# An antibody Fv against a Pediococcus HAD family hydrolase

On this HAD family hydrolase from Pediococcus, the binder covers a surface of helices and loops. Leucines lie among acidic side chains, accompanied by a loop of lysines, histidines and a proline, and by another loop bearing asparagine and aspartate. Every judgment of binding here, like every structure, comes from computation and not from experiment.

Target sequence: MTKYKVALFDLDNTLLKTEDASVAALTYALNQDGVEVTPQAIVELMGLPGIDMARELGSSNPAKTIDIFNERINQEVDLIKEYDGIDEMFAGLRELGIEYGIVTSKLRRVFDDEMRSFPKIRAIEKVVLSDDTKKHKPHADPIEFGMQKYFPKLNRADVIYVGDSLFDMQSAHAAGVDFANAGWGAIPANDFSEAEYILKTPTDLLEIVK

Starting Fv: VH: QVQLQESGPGLVKPSETLSLTCTVSGFSIDYFDLHWVRQAPGKGLEWLGVIDFAGKTHYNTPFTSRLTISVDTSKNQFSLKLSSVTAADTAVYYCARENIQGLRHWGQGTLVTVSS VL: EIVLTQSPDFQSVTPKEKVTITCRASQSVRNSLHWYQQKPDQSPKLLIKHAKYLLSGIPSRFSGSGSGTDFTLTINSLEAEDAATYYCQQNRRKPWTFGQGTKLEIK

Predicted starting complex, target first:
Amino acid sequence: MTKYKVALFDLDNTLLKTEDASVAALTYALNQDGVEVTPQAIVELMGLPGIDMARELGSSNPAKTIDIFNERINQEVDLIKEYDGIDEMFAGLRELGIEYGIVTSKLRRVFDDEMRSFPKIRAIEKVVLSDDTKKHKPHADPIEFGMQKYFPKLNRADVIYVGDSLFDMQSAHAAGVDFANAGWGAIPANDFSEAEYILKTPTDLLEIVK
Amino acid sequence: QVQLQESGPGLVKPSETLSLTCTVSGFSIDYFDLHWVRQAPGKGLEWLGVIDFAGKTHYNTPFTSRLTISVDTSKNQFSLKLSSVTAADTAVYYCARENIQGLRHWGQGTLVTVSS
Amino acid sequence: EIVLTQSPDFQSVTPKEKVTITCRASQSVRNSLHWYQQKPDQSPKLLIKHAKYLLSGIPSRFSGSGSGTDFTLTINSLEAEDAATYYCQQNRRKPWTFGQGTKLEIK
């Protein structure tokens, strides 16, 4: 008798440490537009949609900047790492009989390219991508779509969403779903006091869901 | 580039409704929380209220009976209506976009004078 | 409602001096306290979020500290361009509130 039956996860900075790769790729893409930025400036805006990040950082053509970013990120894949404790977390969820899936803002093309390097994450079959919904985080749509597609008989109270950003928390709450902040990936400046849980390590989730 | 611009009448008569529009560009209005803040001449900033990304509103206590904030996503606009105005409502009115728990982008402000 | 009280209301300062502005909240806002700069005839500009996190593009002479009820904005070598009114603002609880403002002028 677990408190939750399903755990849904964001991908970037929740399951995979992508901050360094994203900073490198976006710095490169902005430099192609003649824009110089610091890593701090990029990190401050993480959680926003990529086009909005590019615009706020001063891109003259945000859509082009994001196209360049998406092409460049594949060259930065060596900077992407799985967080310590993720494998143990998933093993514990399976032992508890808790199902899990991914709800991410990545496009299908980007997800498929990146997951070639991460076969354990790629093996997760229940995935919601940016392409699957018209509205994106912070709207409820991605989480609601995942629940309807993969878990149509469950109540919202049976589901917890795990993410690192304020947009993740807002999306979970818009969907009427409890939120656990992935503190190992969260930007320290952001305030997650409205989250139902703040986790320090991935395996902390196992104590929450029991 | 993210931009916000207030527009509306600069003069409103007492007891009438003050109506302002904020036109935004450079972002999708329904992805952010959108605020109105005002500043009476020579005075400090006063938060009026917010409409969140899902269309839910919260108003500052003195304004709950007089204030309406609404959004028109098709026009990339959100608006302020303040009914039953008095001279105390004379102020510069700002629209602002909340950005990761801060009001990072502001309009230039528009002065509204309430006078006979 | 959380009342924010700034001190001082006004300060006339010489360039290169260190300036300290305080903000006291009537109840704890934890770290949900932000600082804005407003120059004459301009819109407010966010300088610092969550008490101490300086936004990119803001000069390093600005810093913030504090938590709970007592907060400080420091300018460590005032430049002429820093002449402005400074506001603290909390978003811990609605309604959001601003301090009354601190006006800095250059001697």

HC and LC denote the antibody's heavy and light chains, each numbered sequentially. Every mutant is compared with the parent sequence, the best design up to that point.

## The heavy-chain loops

HC Asn99→Ser + LC Lys49→Ile is disfavored by the calculation. In the parent sequence, HC Asn99 of CDR-H3 hydrogen-bonds to target Glu56, while framework LC Lys49 grazes target Glu44, Ala189 and Asn190. Serine may be too short to keep that bond, but the mutant cannot be placed reliably on the target.

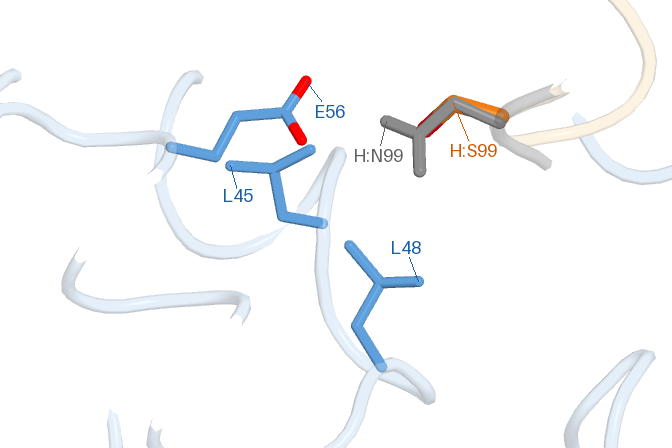
HC Asn99→Ser is shown with the old side chain in gray, the new one in orange, and target Leu45, Leu48 and Glu56 in blue. In every panel, a dashed line is a polar contact in that particular model; some don't hold up in repeat predictions, and the text doesn't count them.

HC Asp30→Glu + HC Ile100→Leu is predicted to be harmful. The backbone of HC Asp30, in CDR-H1, hydrogen-bonds to target His139, and HC Ile100, in CDR-H3, rests against target Leu45 and Leu48. Both changes preserve chemical character, and without a dependable model the contacts leave the loss unexplained.

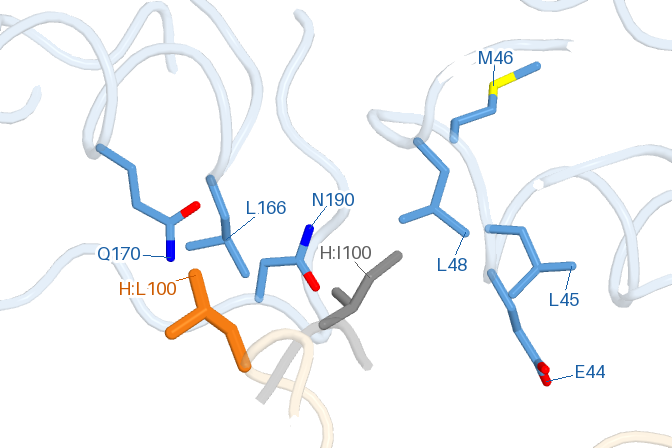
HC Ile100→Leu is laid onto the parent sequence's pose, near target Leu45, Leu48 and Leu166.

The calculation disfavors HC Gly26→Glu + HC Asn99→Asp. HC Gly26 of CDR-H1 originally makes a backbone hydrogen bond to target Arg55. The new arrangement is uncertain, but an acid at HC 99 would plausibly repel target Glu56, the asparagine's partner.

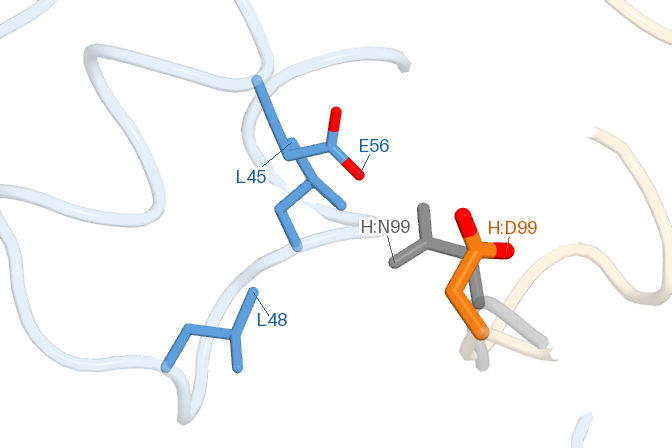
HC Asn99→Asp appears with target Leu45, Leu48 and Glu56.

For HC Ile100→Phe + LC Asn31→Lys, the predicted effect is harmful. One change enlarges the side chain facing target Leu45 and Leu48, and the other adds positive charge where CDR-L1 brushes target Asp191. No trustworthy complex emerges to show which is responsible.

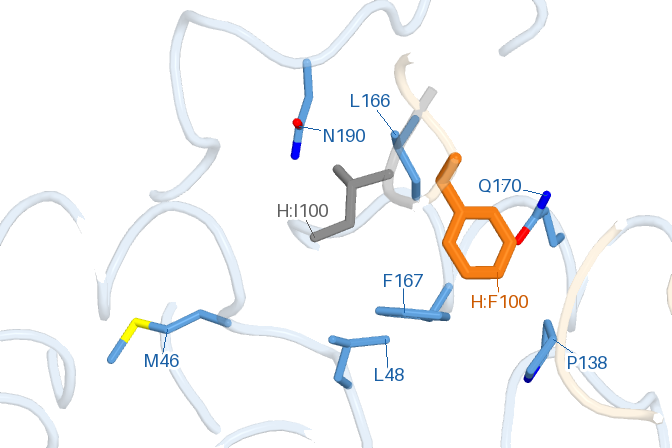
HC Ile100→Phe is drawn with target Met46, Leu48, Leu166 and Phe167.

HC Tyr31→His + HC Arg104→His is disfavored by the calculation. HC Tyr31 of CDR-H1 lies along target His136 through His139 and hydrogen-bonds to the His136 backbone, while HC Arg104 of CDR-H3 forms a salt bridge with target Glu44. Histidine, shorter than either and mostly neutral, may fill neither role, though its placement is unresolved.

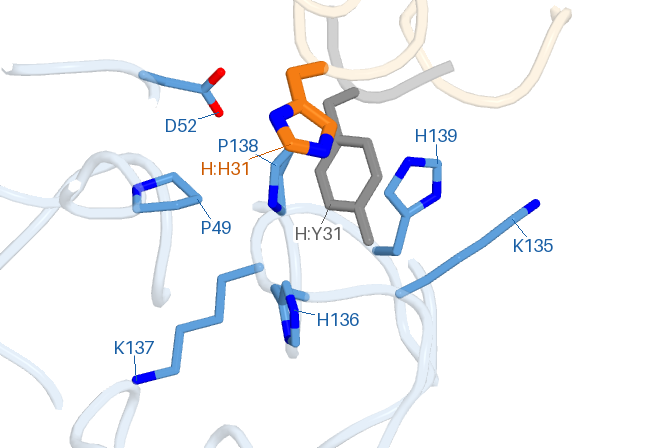
HC Tyr31→His is shown beside target His136, Lys137, Pro138 and His139.

Combining HC Tyr31→Ser + HC Gln101→Phe is predicted to be harmful. Serine lacks the ring that covers the target's histidine loop. HC Gln101 of CDR-H3 touches target Leu166 and hydrogen-bonds to the backbone of target Asp191, a bond that phenylalanine's side chain cannot make. Either loss could matter, as the mutant yields no reliable geometry to distinguish them.

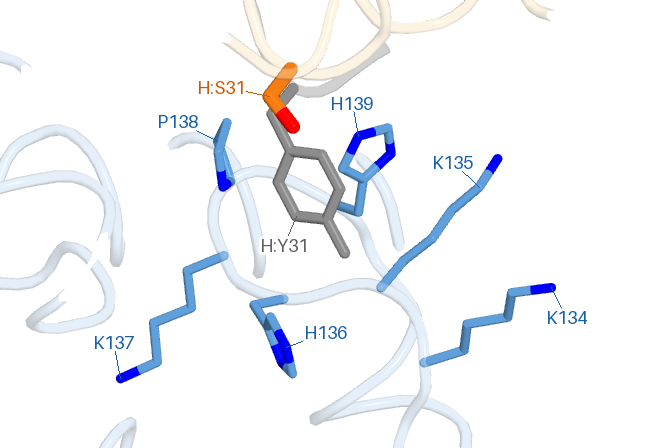
HC Tyr31→Ser appears with target Lys134 through His139.

## The CDR-L2 edge

The calculation disfavors LC His50→Ala + LC Tyr53→Leu. Both original CDR-L2 rings lean on target Ala189, and LC His50 also bonds to that residue's backbone and touches target Asp191. Aliphatic replacements probably give up both flat packing surface and hydrogen bonding, although the binding mode remains uncertain.

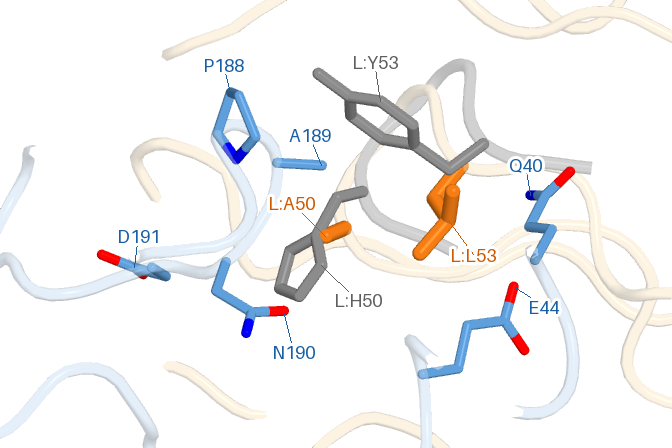
LC His50→Ala + LC Tyr53→Leu is drawn with target Pro188, Ala189, Asn190 and Asp191.

HC Asp30→Ser + LC Leu55→Thr is predicted to be harmful, so the starting Fv remains the parent sequence. HC Asp30 bonds to target His139 through backbone atoms that serine retains, and LC Leu55 of CDR-L2 only skims target Glu44. These contacts do not explain the result, and the mutant has no well-defined placement.

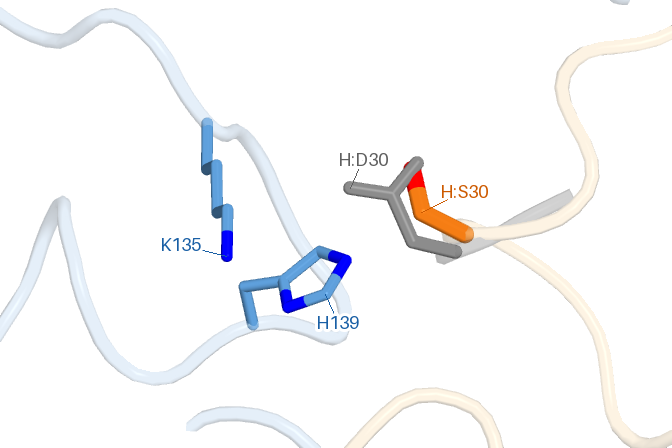
HC Asp30→Ser is shown near target Lys135 and His139.

## CDR-H3 and the target's leucines

HC Ile100→Phe + HC Gly102→Ala is strongly favored by the calculation and becomes the parent sequence. Where isoleucine meets target Leu45 and Leu48, phenylalanine also reaches Met46, Gly47 and Leu166, suggesting that a broad ring suits this nonpolar patch. Elsewhere, LC Asn31 gains a hydrogen bond to the target Ala189 backbone, and LC Arg92 a salt bridge with target Asp191.

HC 102 makes no steady target contact as either residue, though alanine might stiffen the loop. Because the same phenylalanine is disfavored alongside LC Asn31→Lys, the accompanying change evidently matters, and the credit belongs to the pair.

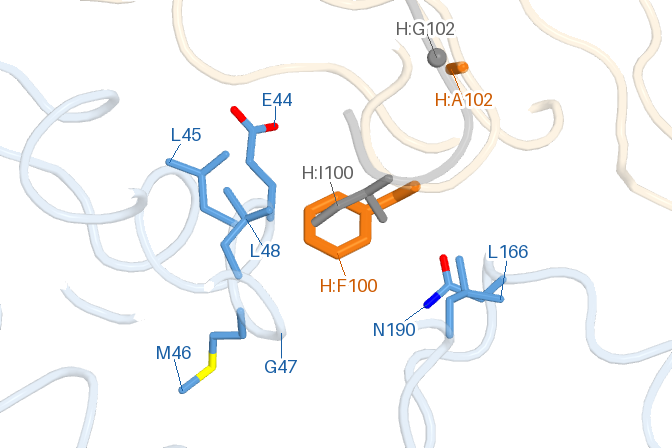
HC Ile100→Phe + HC Gly102→Ala appears with target Glu44 through Leu48 and Leu166.

HC Asn99→Leu + LC Leu55→Val is predicted to be very helpful, and both changes are carried forward. HC 99 trades its hydrogen bond to target Glu56 for packing against target Leu48, while LC 55 grazes target Gln40 and Glu44 before and after. HC Phe32 exchanges target Asp52 for Phe167, and LC Lys49 now touches target Ala189 and hydrogen-bonds to Asn190. The hydrogen bonds of HC Gly26 and LC Asn31 disappear. Fuller nonpolar burial may outweigh these losses, but neither change is tested alone.

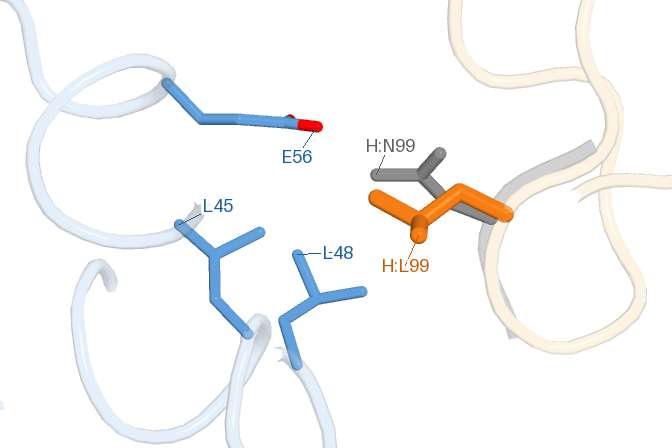
HC Asn99→Leu is drawn with target Leu45, Leu48 and Glu56.

The calculation strongly disfavors HC Leu99→His + LC Arg30→Thr. A polar ring replaces the leucine lying against target Leu48, whereas LC Arg30 of CDR-L1 has only a glancing contact with target Ser193 to lose. That makes HC 99 the likelier cause, though no dependable structure supports the inference.

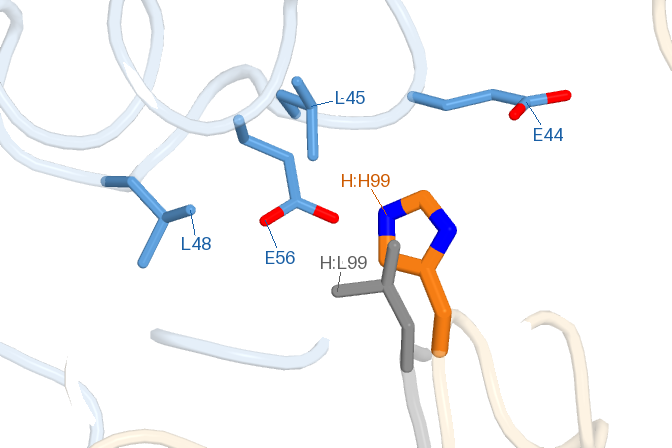
HC Leu99→His is shown with target Glu44, Leu45, Leu48 and Glu56.

With HC Asp33→Ser + HC Phe100→Ile, the predicted effect is harmful. In the parent sequence, HC Phe100 spans target Glu44 through Leu48, plus Leu166 and Phe167. Isoleucine retains only Leu45, and HC 33 in CDR-H1 loses its faint touch on target Gln170. LC Asn31 and LC Ser32 gain hydrogen bonds, while LC Lys49 loses its hold on target Ala189 and Asn190. The reduced packing at HC 100 is a plausible explanation.

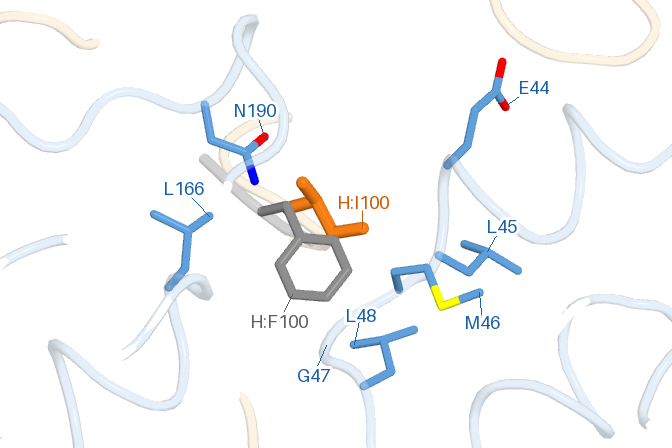
HC Phe100→Ile appears beside target Glu44 through Leu48 and Leu166.

## The flanks of the site

HC Arg97→Tyr + LC Asn31→Tyr is strongly disfavored by the calculation. HC Arg97, at the base of CDR-H3, forms a salt bridge with target Glu56, and LC Asn31 brushes target Asp191. Neither tyrosine engages the target steadily. HC Arg104 takes up a bridge to target Glu56, but HC Tyr31 loses its bond to target His136 and its packing against Lys137. The substitute charge pair apparently does not compensate.

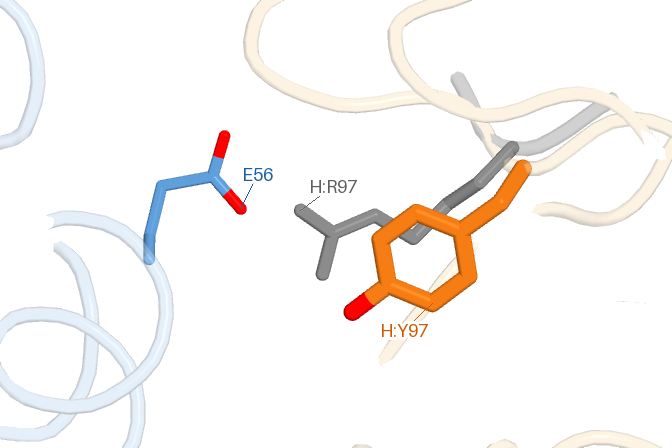
HC Arg97→Tyr is drawn with target Glu56.

HC Asp30→Glu + LC Ser32→Thr is predicted to be harmful. Glutamate keeps the backbone bond to target His139, and the CDR-L1 threonine presses against target Asp191, which serine only grazes. These local contacts show no obvious defect. The cost may lie elsewhere, as HC Tyr31 stops packing against target Lys137 and LC Lys49 against target Ala189.

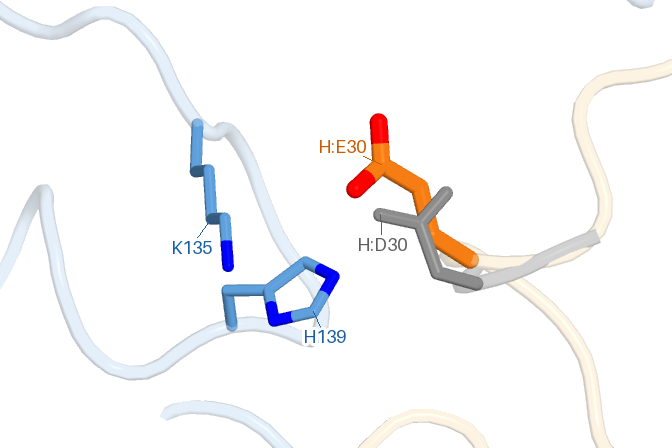
HC Asp30→Glu is shown with target Lys135 and His139.

The calculation strongly disfavors HC Phe53→Tyr + LC Ser32→Thr. HC Phe53 of CDR-H2 nestles among target Pro138, His139, Gln170 and Ala174. Tyrosine gains a hydrogen bond to the Gln170 backbone but gives up His139 and Ala174. LC Thr32 again meets target Asp191, while LC His50 loses that contact and LC Lys49 loses its packing and hydrogen bond. Since the previous mutant shares the threonine and suffers less, the added hydroxyl at HC 53 may be a poor fit.

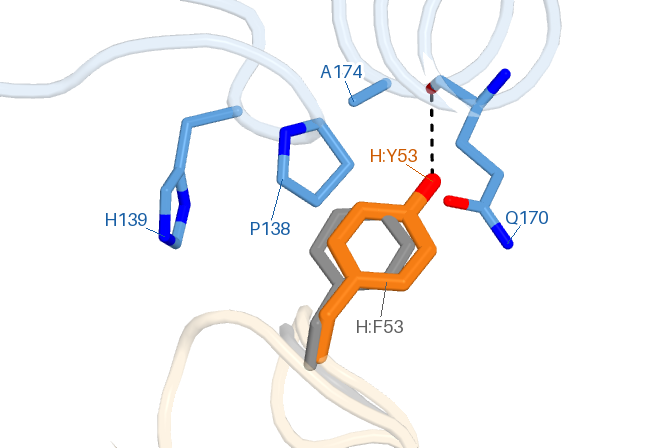
HC Phe53→Tyr appears with target Pro138, His139, Gln170 and Ala174.

## The whole interface

The best design overall carries HC Asn99→Leu + HC Ile100→Phe + HC Gly102→Ala + LC Leu55→Val. The calculation strongly favors it over the starting Fv and models its interface with confidence.

Final Fv: VH: QVQLQESGPGLVKPSETLSLTCTVSGFSIDYFDLHWVRQAPGKGLEWLGVIDFAGKTHYNTPFTSRLTISVDTSKNQFSLKLSSVTAADTAVYYCARELFQALRHWGQGTLVTVSS VL: EIVLTQSPDFQSVTPKEKVTITCRASQSVRNSLHWYQQKPDQSPKLLIKHAKYLVSGIPSRFSGSGSGTDFTLTINSLEAEDAATYYCQQNRRKPWTFGQGTKLEIK

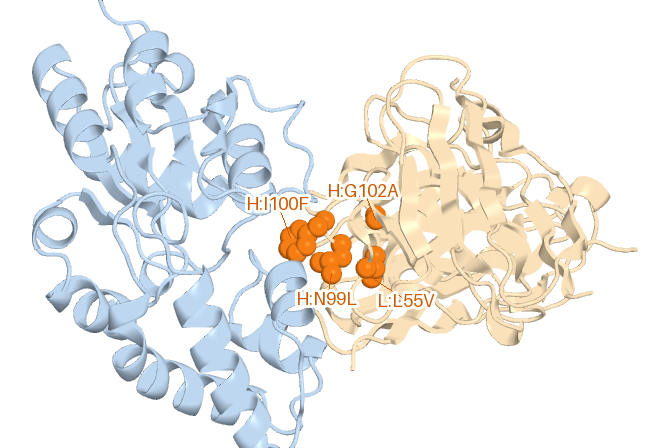
The final complex shows the target in pale blue and the binder in pale orange, with side chains that differ from the start as orange spheres.

The predictions favor hydrophobic cover for target Leu45, Leu48, Leu166 and Phe167: a broad aromatic ring at HC 100, accompanied by alanine at HC 102, leucine at HC 99 and phenylalanine at HC 32. Around target Pro138 and His139, they favor tyrosine at HC 31 and an unsubstituted phenyl ring at HC 53.

The preferred polar contacts pair HC Arg97 with target Glu56, and set HC Gln101, LC Lys49, LC His50 and LC Tyr53 within hydrogen-bonding reach of target Pro188 through Asp191.

The predictions argue against polar side chains at HC 99, smaller ones at HC 31 or HC 100, loss of the charge at HC 97, and removal of the CDR-L2 rings. Because every mutant carries paired changes, each preference is an inference. Taken together, they suggest that an extra hydrogen bond is a poor trade on this surface when it costs nonpolar packing.